Mutations in an antibody Fv directed at a cyanobacterial GST C-terminal domain

The starting design was an antibody Fv that sat across helices and neighbouring loops of a GST C-terminal domain-containing protein from Cyanophyceae. All structures and binding outcomes described here were computed, and none was measured.

Target: MTQDIDLATKRAYTVLKILDDRLSEKPWLAGDNLTIADIACFPYIGLTLEGKITIDSYPNVIAWLERIKQLPGYLSMPGL

Starting design: VH: EVQLVESGGGLIQPGGSLRLSCAASGLTISDYYMHWVRQAPGKGLEWVSVLSTSGRTRYADSVKGRFTISRNNSKNTLYLQMNSLRAEDTAIYYCARIGGTYFDSWGQGTLVTVSS VL: DIQMTQSPSSVSASVGDRVTITCRASQGYKALFAWYQQKPGKAPQLLIYAASKLQSGVPPRFSGSGSGTDFTLTITSLQPEDFASYYCQQYNGPGGLTFGGGTKVEIK

Structure prediction before any mutation:
Amino acid sequence: MTQDIDLATKRAYTVLKILDDRLSEKPWLAGDNLTIADIACFPYIGLTLEGKITIDSYPNVIAWLERIKQLPGYLSMPGL
Amino acid sequence: EVQLVESGGGLIQPGGSLRLSCAASGLTISDYYMHWVRQAPGKGLEWVSVLSTSGRTRYADSVKGRFTISRNNSKNTLYLQMNSLRAEDTAIYYCARIGGTYFDSWGQGTLVTVSS
Amino acid sequence: DIQMTQSPSSVSASVGDRVTITCRASQGYKALFAWYQQKPGKAPQLLIYAASKLQSGVPPRFSGSGSGTDFTLTITSLQPEDFASYYCQQYNGPGGLTFGGGTKVEIK
């Protein structure tokens, strides 16, 4: 239990750091334009937030989530 | 309790250099985006620079090429190296932490005066 | 490149008055918008985050609202300690962080 939570938490923060670094330069994961990469990655961030992972250290992920929420036809997801 | 304490300000001639320090307690600066924000006398707040958790940097156009943001993690201290100073750089310089996308912690500021 | 227009630049008001300050951003979301209060000689302090949420310790006479690109800070009954400068702030990831020009609230 405790070790499994620690490993999952470390993996989540590693992913968030990688995403945040990519989003510091471009508004979308593949660059200047929305692609399937953003759509495919977005639900996993929602699941991460349900796991009580704080994202306060990742402002570019926060901004990216808000950009996706503004897309036409957006439906809310668990954790978002 | 989070505290940010700036130091290193003073009077300097145009073209000179200064290094500002921001000593932090109650937080680990490498875990957060850390910023410098300045305010010229009687004027508004102006964003200057950011250092990300991964070490990436960005600068306002007005200081690009002249200012360098850095940190020393073992001293839990943020720095701003200011070179080729100009009169328009005269300001109180604050260090500040982003929590999420807003500044939830500010230092008291340190005054830099660039004058002949 | 985020453009931030904050108005008014100053307002003269009396204790008890209602004061309204507006910011318009070229981009921004409710969750990315904040307001700061700065008293003379002091560092700015967070007042409102996520457009409408009060920071701990902020009196309920302060409120924030807005959507899209238009945001408002309201003080419903101005108190002597509220005479200060107020700044809005937006964050736009790759575009960085921008403050509004500020509003000085002065005693009439």

Numbering is sequential along each chain rather than by an antibody scheme. Binder residues are marked VH or VL, and unmarked residues belong to the target. VH faced the helical residues Asp20, Asp21, Ser24 and Glu25 and the loop at Asp56 and Ser57. VL covered Glu25 to Pro27 and the helix bearing Ala63, Glu66 and Arg67. The two chains met over Pro59 and Asn60. Each candidate was built on the baseline, the best design up to that point, and compared with it.

The first candidate was VH G100S + VL L32V + VL P94D. VH Gly100 had formed a backbone hydrogen bond with Asp56, VL Leu32 had rested on Ala63 and Glu66, and VL Pro94 had covered Glu25 to Pro27. Predicted binding was greatly reduced. No reliable pose emerged, though an aspartate near Glu25 may have been repelled.

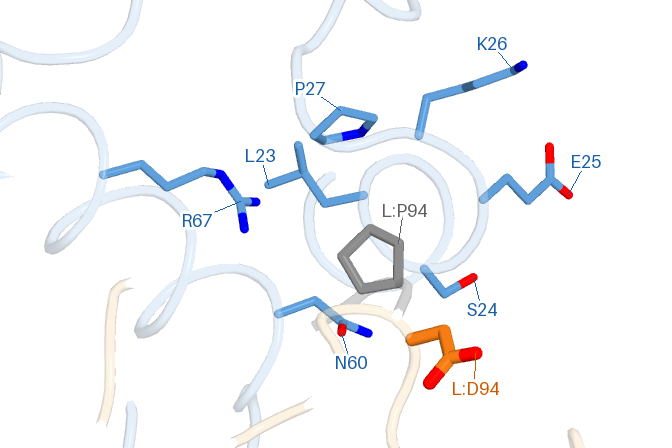
VL P94D near Ser24 to Pro27, with the old side chain gray, the new one orange and target residues blue. Only one of the repeated predictions is pictured each time, with dashes for its possible hydrogen bonds; the description keeps to bonds found in a majority of the models.

VH Y33R + VH R56H + VL A31R + VL Y91L came next. VH Tyr33 had hydrogen-bonded to Asp20 and Asn60, VH Arg56 had paired with Glu25, and VL Tyr91 had touched Pro59, Asn60 and Ala63. VL Ala31 had no stable partner. The candidate underperformed badly in silico. Its placement was uncertain, plausibly because both central rings and a salt bridge were removed together.

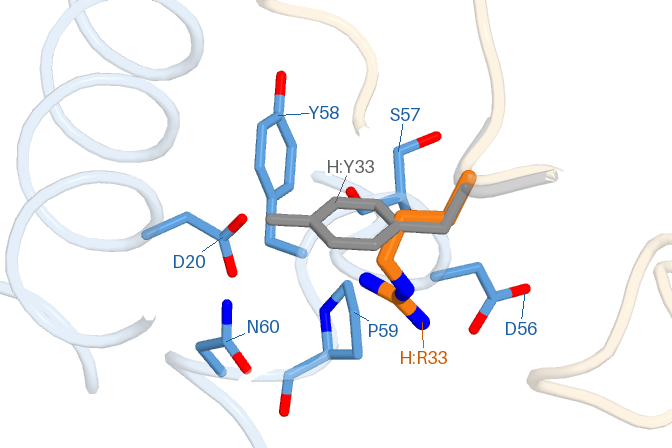
VH Y33R, overlaid on the earlier pose, near Asp20, Pro59 and Asn60.

VH Y32F + VH R56F + VL A31D + VL Y91W altered the last three of those positions and VH Tyr32, which had grazed Ser57. Predicted binding was sharply reduced, and the Fv could not be placed with confidence. Phenylalanine cannot pair with Glu25, and tryptophan may have been too bulky beside Pro59.

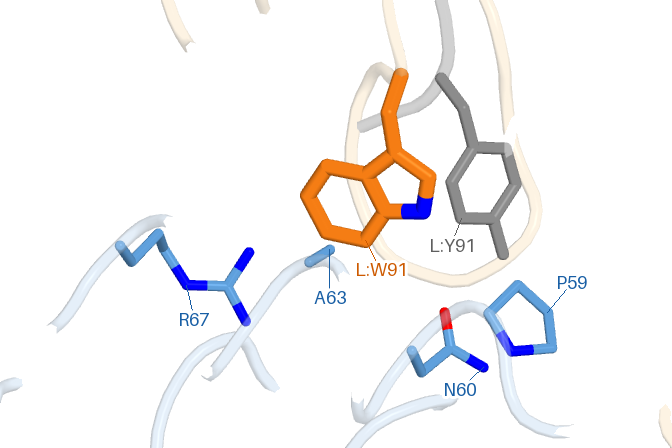
VL Y91W near Pro59, Asn60 and Ala63.

In VH D31Q + VL Y29H + VL L32Q + VL Y91Q, the outgoing VH Asp31 had bonded to Ser57 through its backbone, VL Tyr29 had leaned on Arg67, and VL Leu32 and VL Tyr91 had shared Ala63. This combination underperformed by a wide margin in silico. The model found no dependable pose, perhaps because glutamines cover the nonpolar Pro59 and Ala63 poorly.

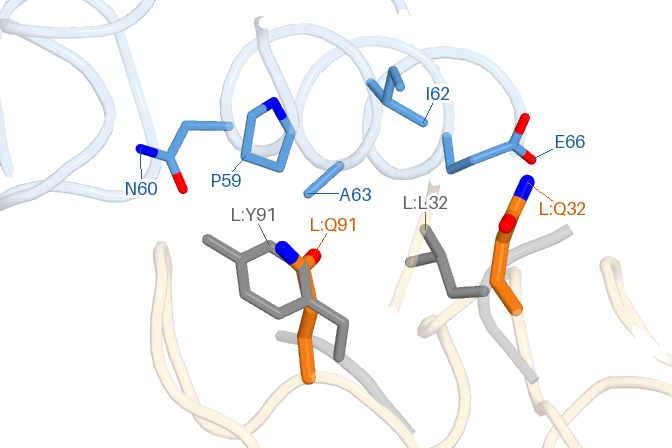
VL Y91Q + VL L32Q, overlaid on the earlier pose, near Pro59, Ala63 and Glu66.

VH T53D + VH G99D changed two marginal residues: VH Thr53 had brushed Lys17 and Ser57, and VH Gly99 had brushed Asp56. Predicted binding was reduced. VH Asp53 formed a salt bridge with Lys17, but VH Asp99 found no steady partner, and contacts elsewhere with Asp20, Ser57 and Ile62 lapsed. An acid so near Asp56 may have outweighed the new ion pair.

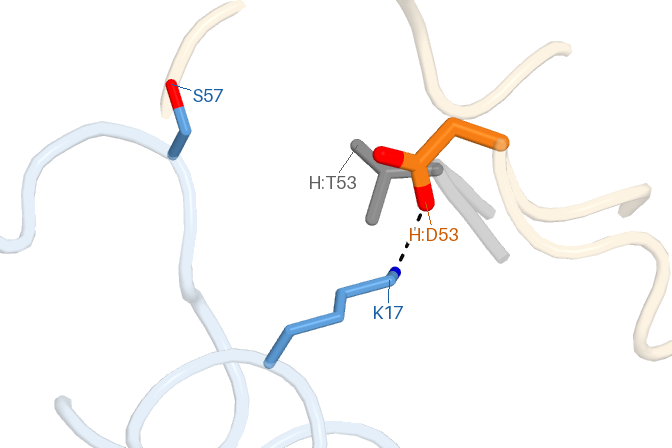
VH T53D beside Lys17 and Ser57.

VH D31P + VL A31I + VL Y91L replaced the residue bonded to Ser57, an unengaged alanine and the ring over Pro59 and Ala63. A large reduction in predicted binding followed. No trustworthy pose was obtained. Proline restricts the backbone, and leucine lacks tyrosine's flat face, so either could have contributed.

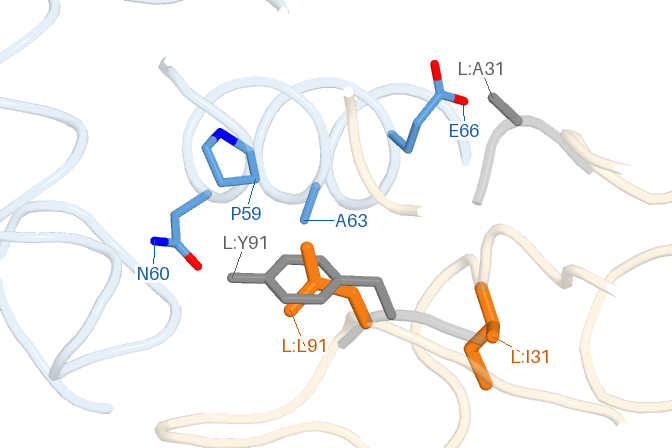
VL Y91L + VL A31I near Pro59, Ala63 and Glu66.

VH Y32W + VH G99L acted where VH Tyr32 and VH Gly99 had only skimmed Ser57 and Asp56, respectively. The candidate outperformed the baseline in silico and replaced it. VH Trp32 packed against both loop residues and VH Leu99 against Asp56, although VH Asp31 lost its bond to Ser57. Larger uncharged side chains probably filled space along this loop, but their separate contributions were unresolved.

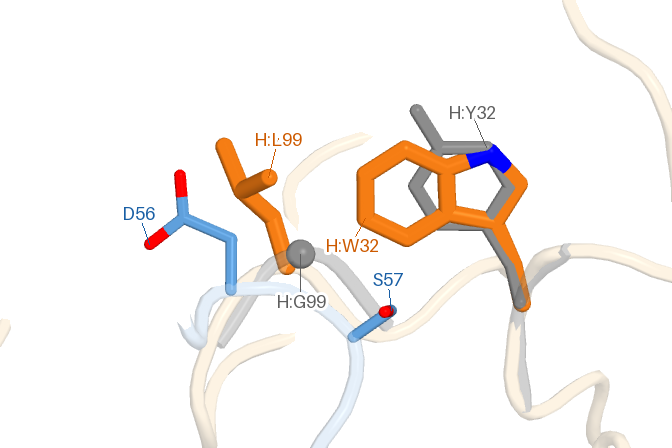
VH Y32W + VH G99L beside Asp56 and Ser57.

On this baseline, VH R56K + VH I98L + VL P94F was evaluated. VH Arg56 had lain against Asp21 and paired with Glu25, VH Ile98 had scarcely reached Asp56 and Pro59, and VL Pro94 had spanned Ser24 to Pro27. Predicted binding was improved, and all three mutations were carried forward. VH Lys56 kept the salt bridge and hydrogen-bonded to Ser24 and the Asp21 backbone. VH Leu98 packed on Pro59, and VL Phe94 on Ser24. The gain may have come from better-placed charge, added cover over Pro59, or both.

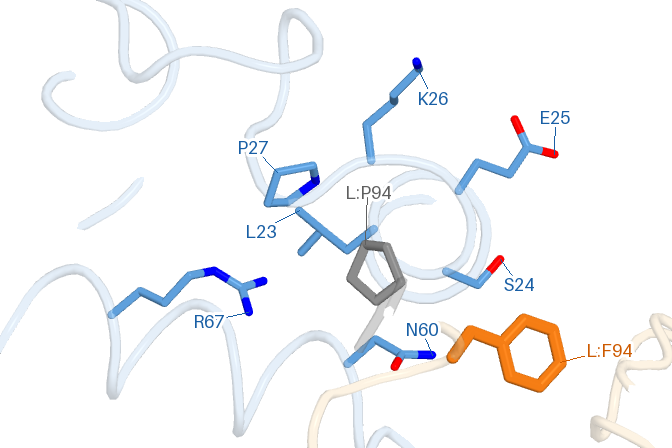
VL P94F near Leu23 to Pro27 and Asn60.

VH Y33D + VH R58I exchanged the tyrosine linking Asp20, Pro59 and Asn60 and an arginine bonded to the Ser24 backbone. Predicted binding was severely reduced. VH Asp33 only grazed Pro59, and VH Ile58 held no stable contact. The likely costs were the lost hydrogen bonds and packing, along with a negative charge near Asp20.

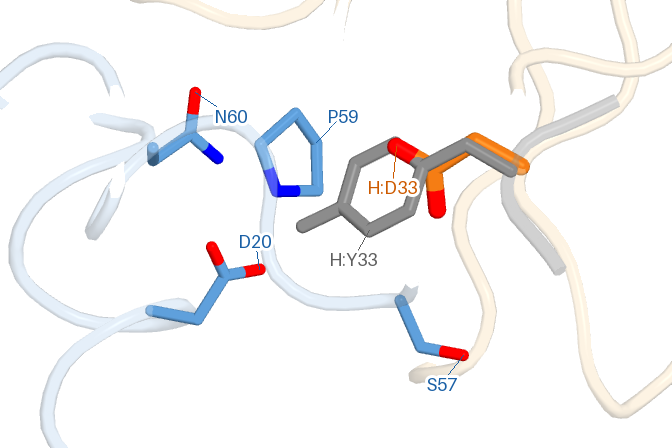
VH Y33D near Asp20, Pro59 and Asn60.

Before VH D31T + VL A31E, VH Asp31 lay at the fringe of Ser57 and VL Ala31 rested against Glu66. Predicted binding was essentially unchanged, and the baseline was kept. VH Thr31 remained marginal, while VL Glu31 packed on Glu66 despite their like charges. Solvent at the interface edge may have softened the repulsion.

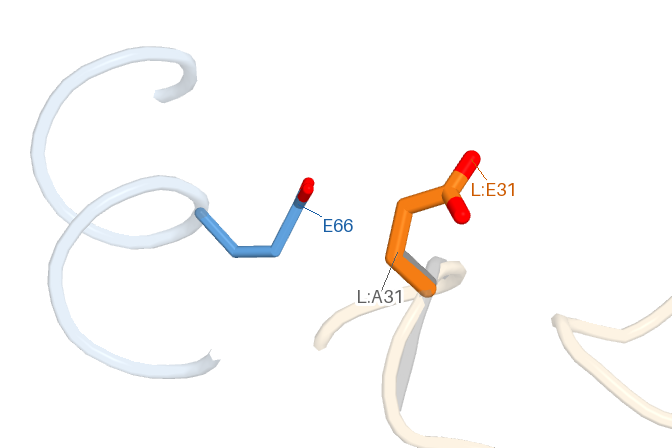
VL A31E beside Glu66.

VH D31V + VL K30Y + VL Y91F involved light contacts from VH Asp31 to Ser57 and VL Lys30 to Gln70, plus the hydroxyl linking VL Tyr91 to Asn60. The candidate roughly matched the baseline in silico and was not adopted. VH Val31 bonded to Ser57 through its backbone, VL Tyr30 packed on Gln70, and VL Phe91 still covered Pro59 and Ala63. This suggested that the ring mattered more than its hydroxyl, although the new contacts may have offset a loss.

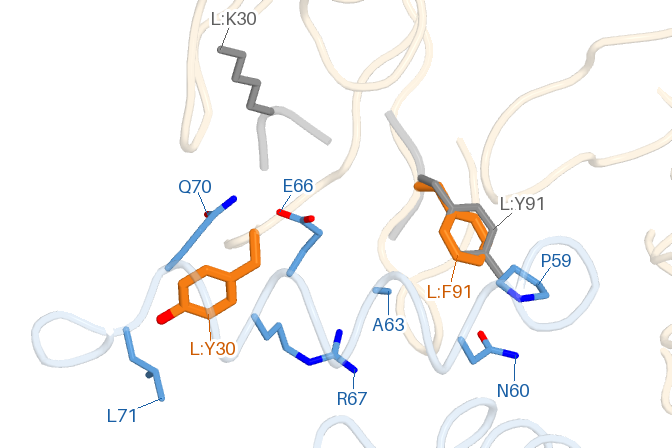
VL Y91F + VL K30Y near Pro59, Ala63 and Gln70.

VH G100N + VL L32V + VL Y91S changed the glycine bonded to Asp56 and both residues covering Ala63. Predicted binding was reduced. VH Asn100 retained the backbone bond, added another to Asp56 and touched Ile62. However, VL Val32 reached only Glu66, and VL Ser91 lost steady contact. Uncovering Pro59 and Ala63 probably cost more than the asparagine supplied.

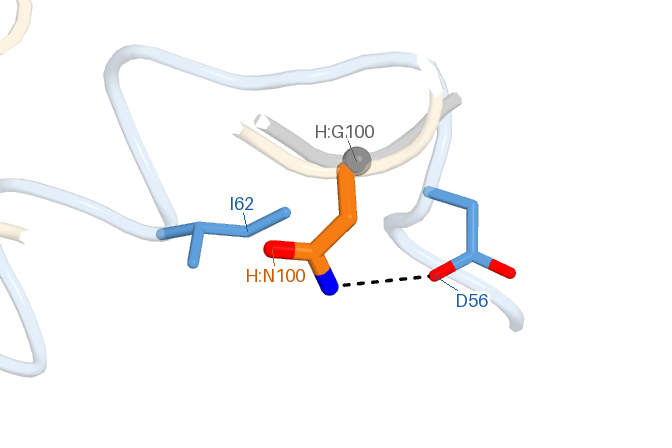
VH G100N beside Asp56 and Ile62.

VH F103L + VL Y29F + VL K30S + VL G96L followed. VL Tyr29 had packed on Glu66, Arg67 and Gln70, and VL Lys30 had brushed Gln70, while VH Phe103 and VL Gly96 had no lasting contacts. Predicted binding was improved, making this the baseline. None of the new residues steadily touched the target, yet VH Lys56 gained a salt bridge to Asp21 and packed against Asp21 and Glu25. Direct contacts did not explain the gain, which may have reflected a shift in loop shape or chain pairing.

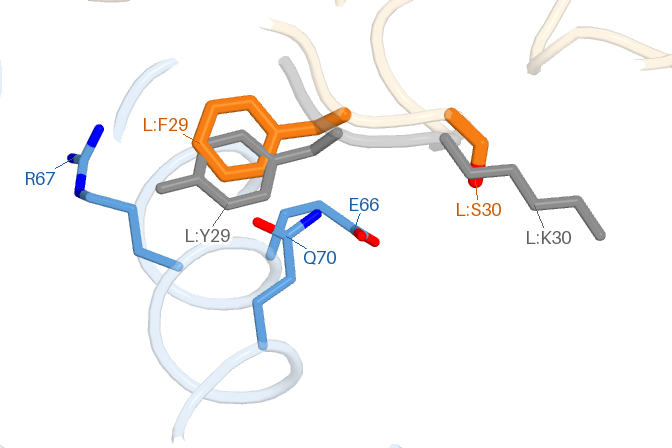
VL Y29F + VL K30S near Glu66, Arg67 and Gln70.

The next candidate carried VH R58E + VL G28R + VL L32Y + VL G93S. VH Arg58 had engaged Ser24 and Glu25, and VL Leu32 had covered Ala63 and Glu66. VL Gly28 was unengaged, and VL Gly93 grazed Asn60. It underperformed heavily in silico. VH Glu58 made no stable contact, and VH Lys56 lost its Asp21 salt bridge. VL Tyr32 left Ala63 for Ile62 and hydrogen-bonded to Glu66, while the other replacements added little. Charge reversal beside Glu25 was a plausible cause.

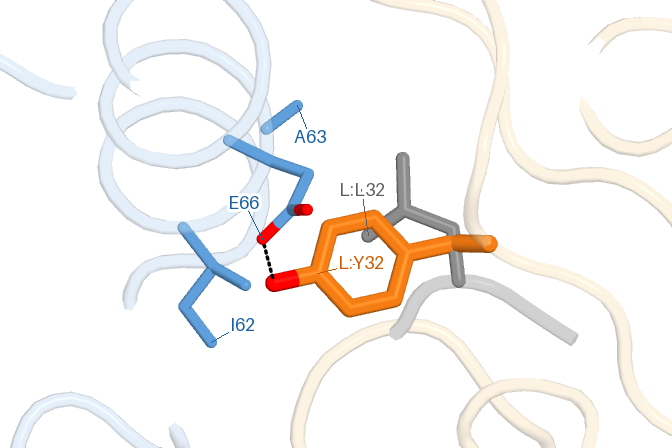
VL L32Y near Ile62, Ala63 and Glu66.

VH S54T + VL F29W enlarged a serine hydrogen-bonded to Asp21 and a phenylalanine without a steady partner. Little changed in predicted binding, so the baseline stood. VH Thr54 kept the bond and packed on Lys17 and Asp21, and VL Trp29 reached Arg67 and Gln70. Extra contact with these flexible polar side chains apparently added little.

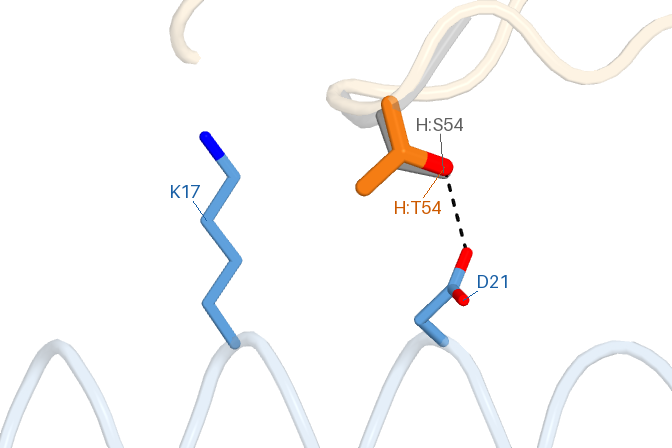
VH S54T beside Lys17 and Asp21.

VH S54N + VH L99I + VL Y91K + VL F94M altered contacts with Asp21, Asp56, the Pro59 and Ala63 patch, and Ser24 to Pro27, respectively. Predicted binding was markedly reduced. VH Asn54 switched to Lys17, while VH Ile99 stayed on Asp56. VL Lys91 kept Pro59 and Asn60 but lost Ala63, and VL Met94 lost Pro27 and a backbone bond to Asn60. Flexible chains probably fitted these surfaces less well than rings.

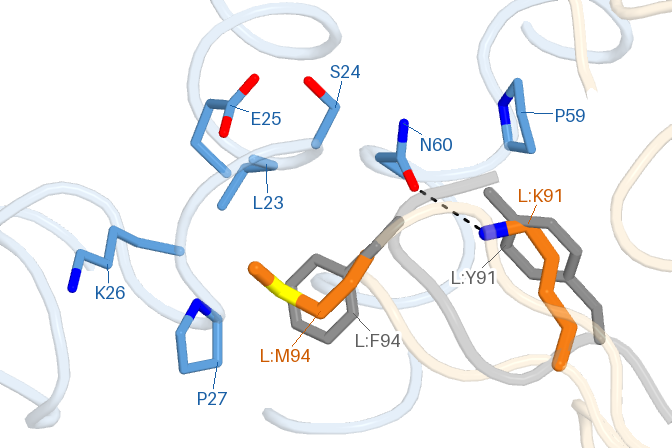
VL F94M + VL Y91K near Ser24 to Pro27, Pro59 and Asn60.

In VH Y33I + VH G100P + VL F29N + VL F94R, VH Tyr33 had bonded to Asp20 and Asn60, VH Gly100 to Asp56, and VL Phe94 had covered Ser24 to Pro27. VL Phe29 had been free. The candidate strongly underperformed in silico. VH Ile33 kept only Pro59, and VH Pro100, which has no amide hydrogen, packed on Asp56 and Ile62 without the backbone bond. VL Arg94 lost Pro27, and VL Asn29 met Glu66. The missing hydrogen bonds probably accounted for much of the decline.

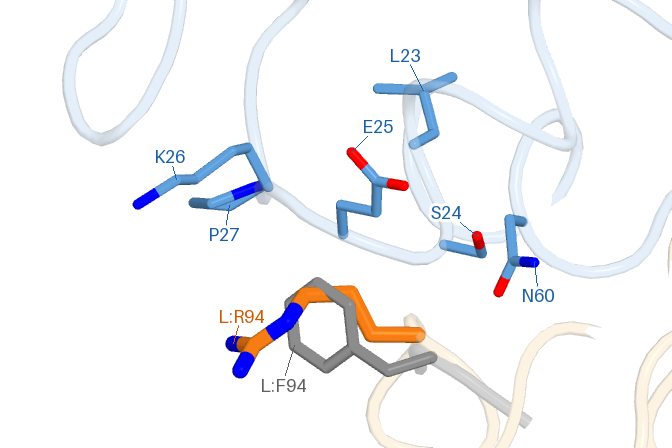
VL F94R near Leu23 to Pro27 and Asn60.

VH W32Y + VH K56R + VL A31K + VL F94R restored two starting VH residues and added two VL charges. VH Trp32 had covered Asp56 and Ser57, VH Lys56 had engaged Asp21, Ser24 and Glu25, VL Ala31 had touched Glu66, and VL Phe94 had spanned Ser24 to Pro27. Predicted binding was reduced. VH Tyr32 merely brushed Ser57, and VH Arg56 kept both salt bridges but not the hydrogen bonds. VL Lys31 packed on Glu66 without pairing, and VL Arg94 bonded to Ser24 but left Glu25 to Pro27. Added positive charge apparently did not repay the lost packing.

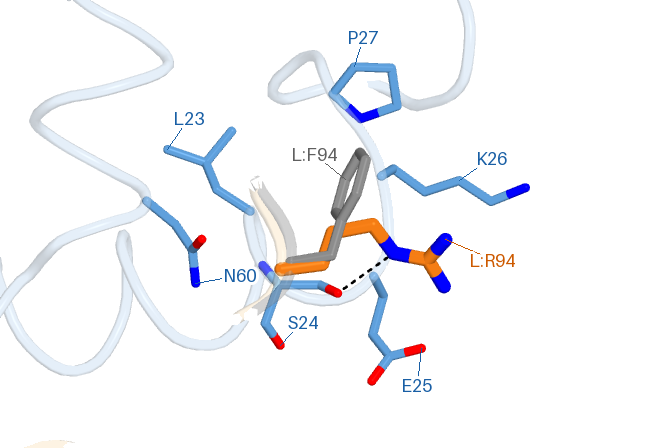
VL F94R beside Ser24, Glu25, Lys26 and Pro27.

The best design overall combined VH Y32W + R56K + I98L + G99L + F103L with VL Y29F + K30S + P94F + G96L. Its predicted binding was greatly improved over the start, and its interface was modelled with confidence.

Final design: VH: EVQLVESGGGLIQPGGSLRLSCAASGLTISDWYMHWVRQAPGKGLEWVSVLSTSGKTRYADSVKGRFTISRNNSKNTLYLQMNSLRAEDTAIYYCARLLGTYLDSWGQGTLVTVSS VL: DIQMTQSPSSVSASVGDRVTITCRASQGFSALFAWYQQKPGKAPQLLIYAASKLQSGVPPRFSGSGSGTDFTLTITSLQPEDFASYYCQQYNGFGLLTFGGGTKVEIK

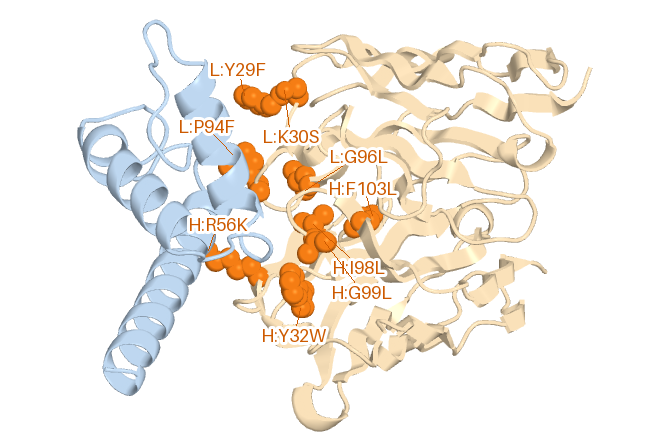
The final complex, with the target pale blue, the binder pale orange and side chains that differ from the start as orange spheres.

Because mutations were always tested in groups, the preferences at individual positions remain inferences. The predictions favor a core over Pro59, Asn60 and Ala63, built from VH Tyr33, which also bonds to Asp20, tyrosine or phenylalanine at VL 91, and leucines at VH 98 and VL 32. Around Asp21, Ser24 and Glu25 they favor positive charge from VH Lys56 and VH Arg58, with a small hydroxyl side chain at VH 54. They also favor VL Phe94 across Ser24 to Pro27, and VH Trp32 and VH Leu99 against the Asp56 loop, with VH Gly100 supplying a backbone hydrogen bond and VH Thr101 resting on Pro59 and Ile62. VH 31 and VL 29 to 31 appeared more tolerant. The predictions argue against acids facing Asp20, Glu25 or Asp56, proline at VH 100, and trading the central rings for small or flexible side chains.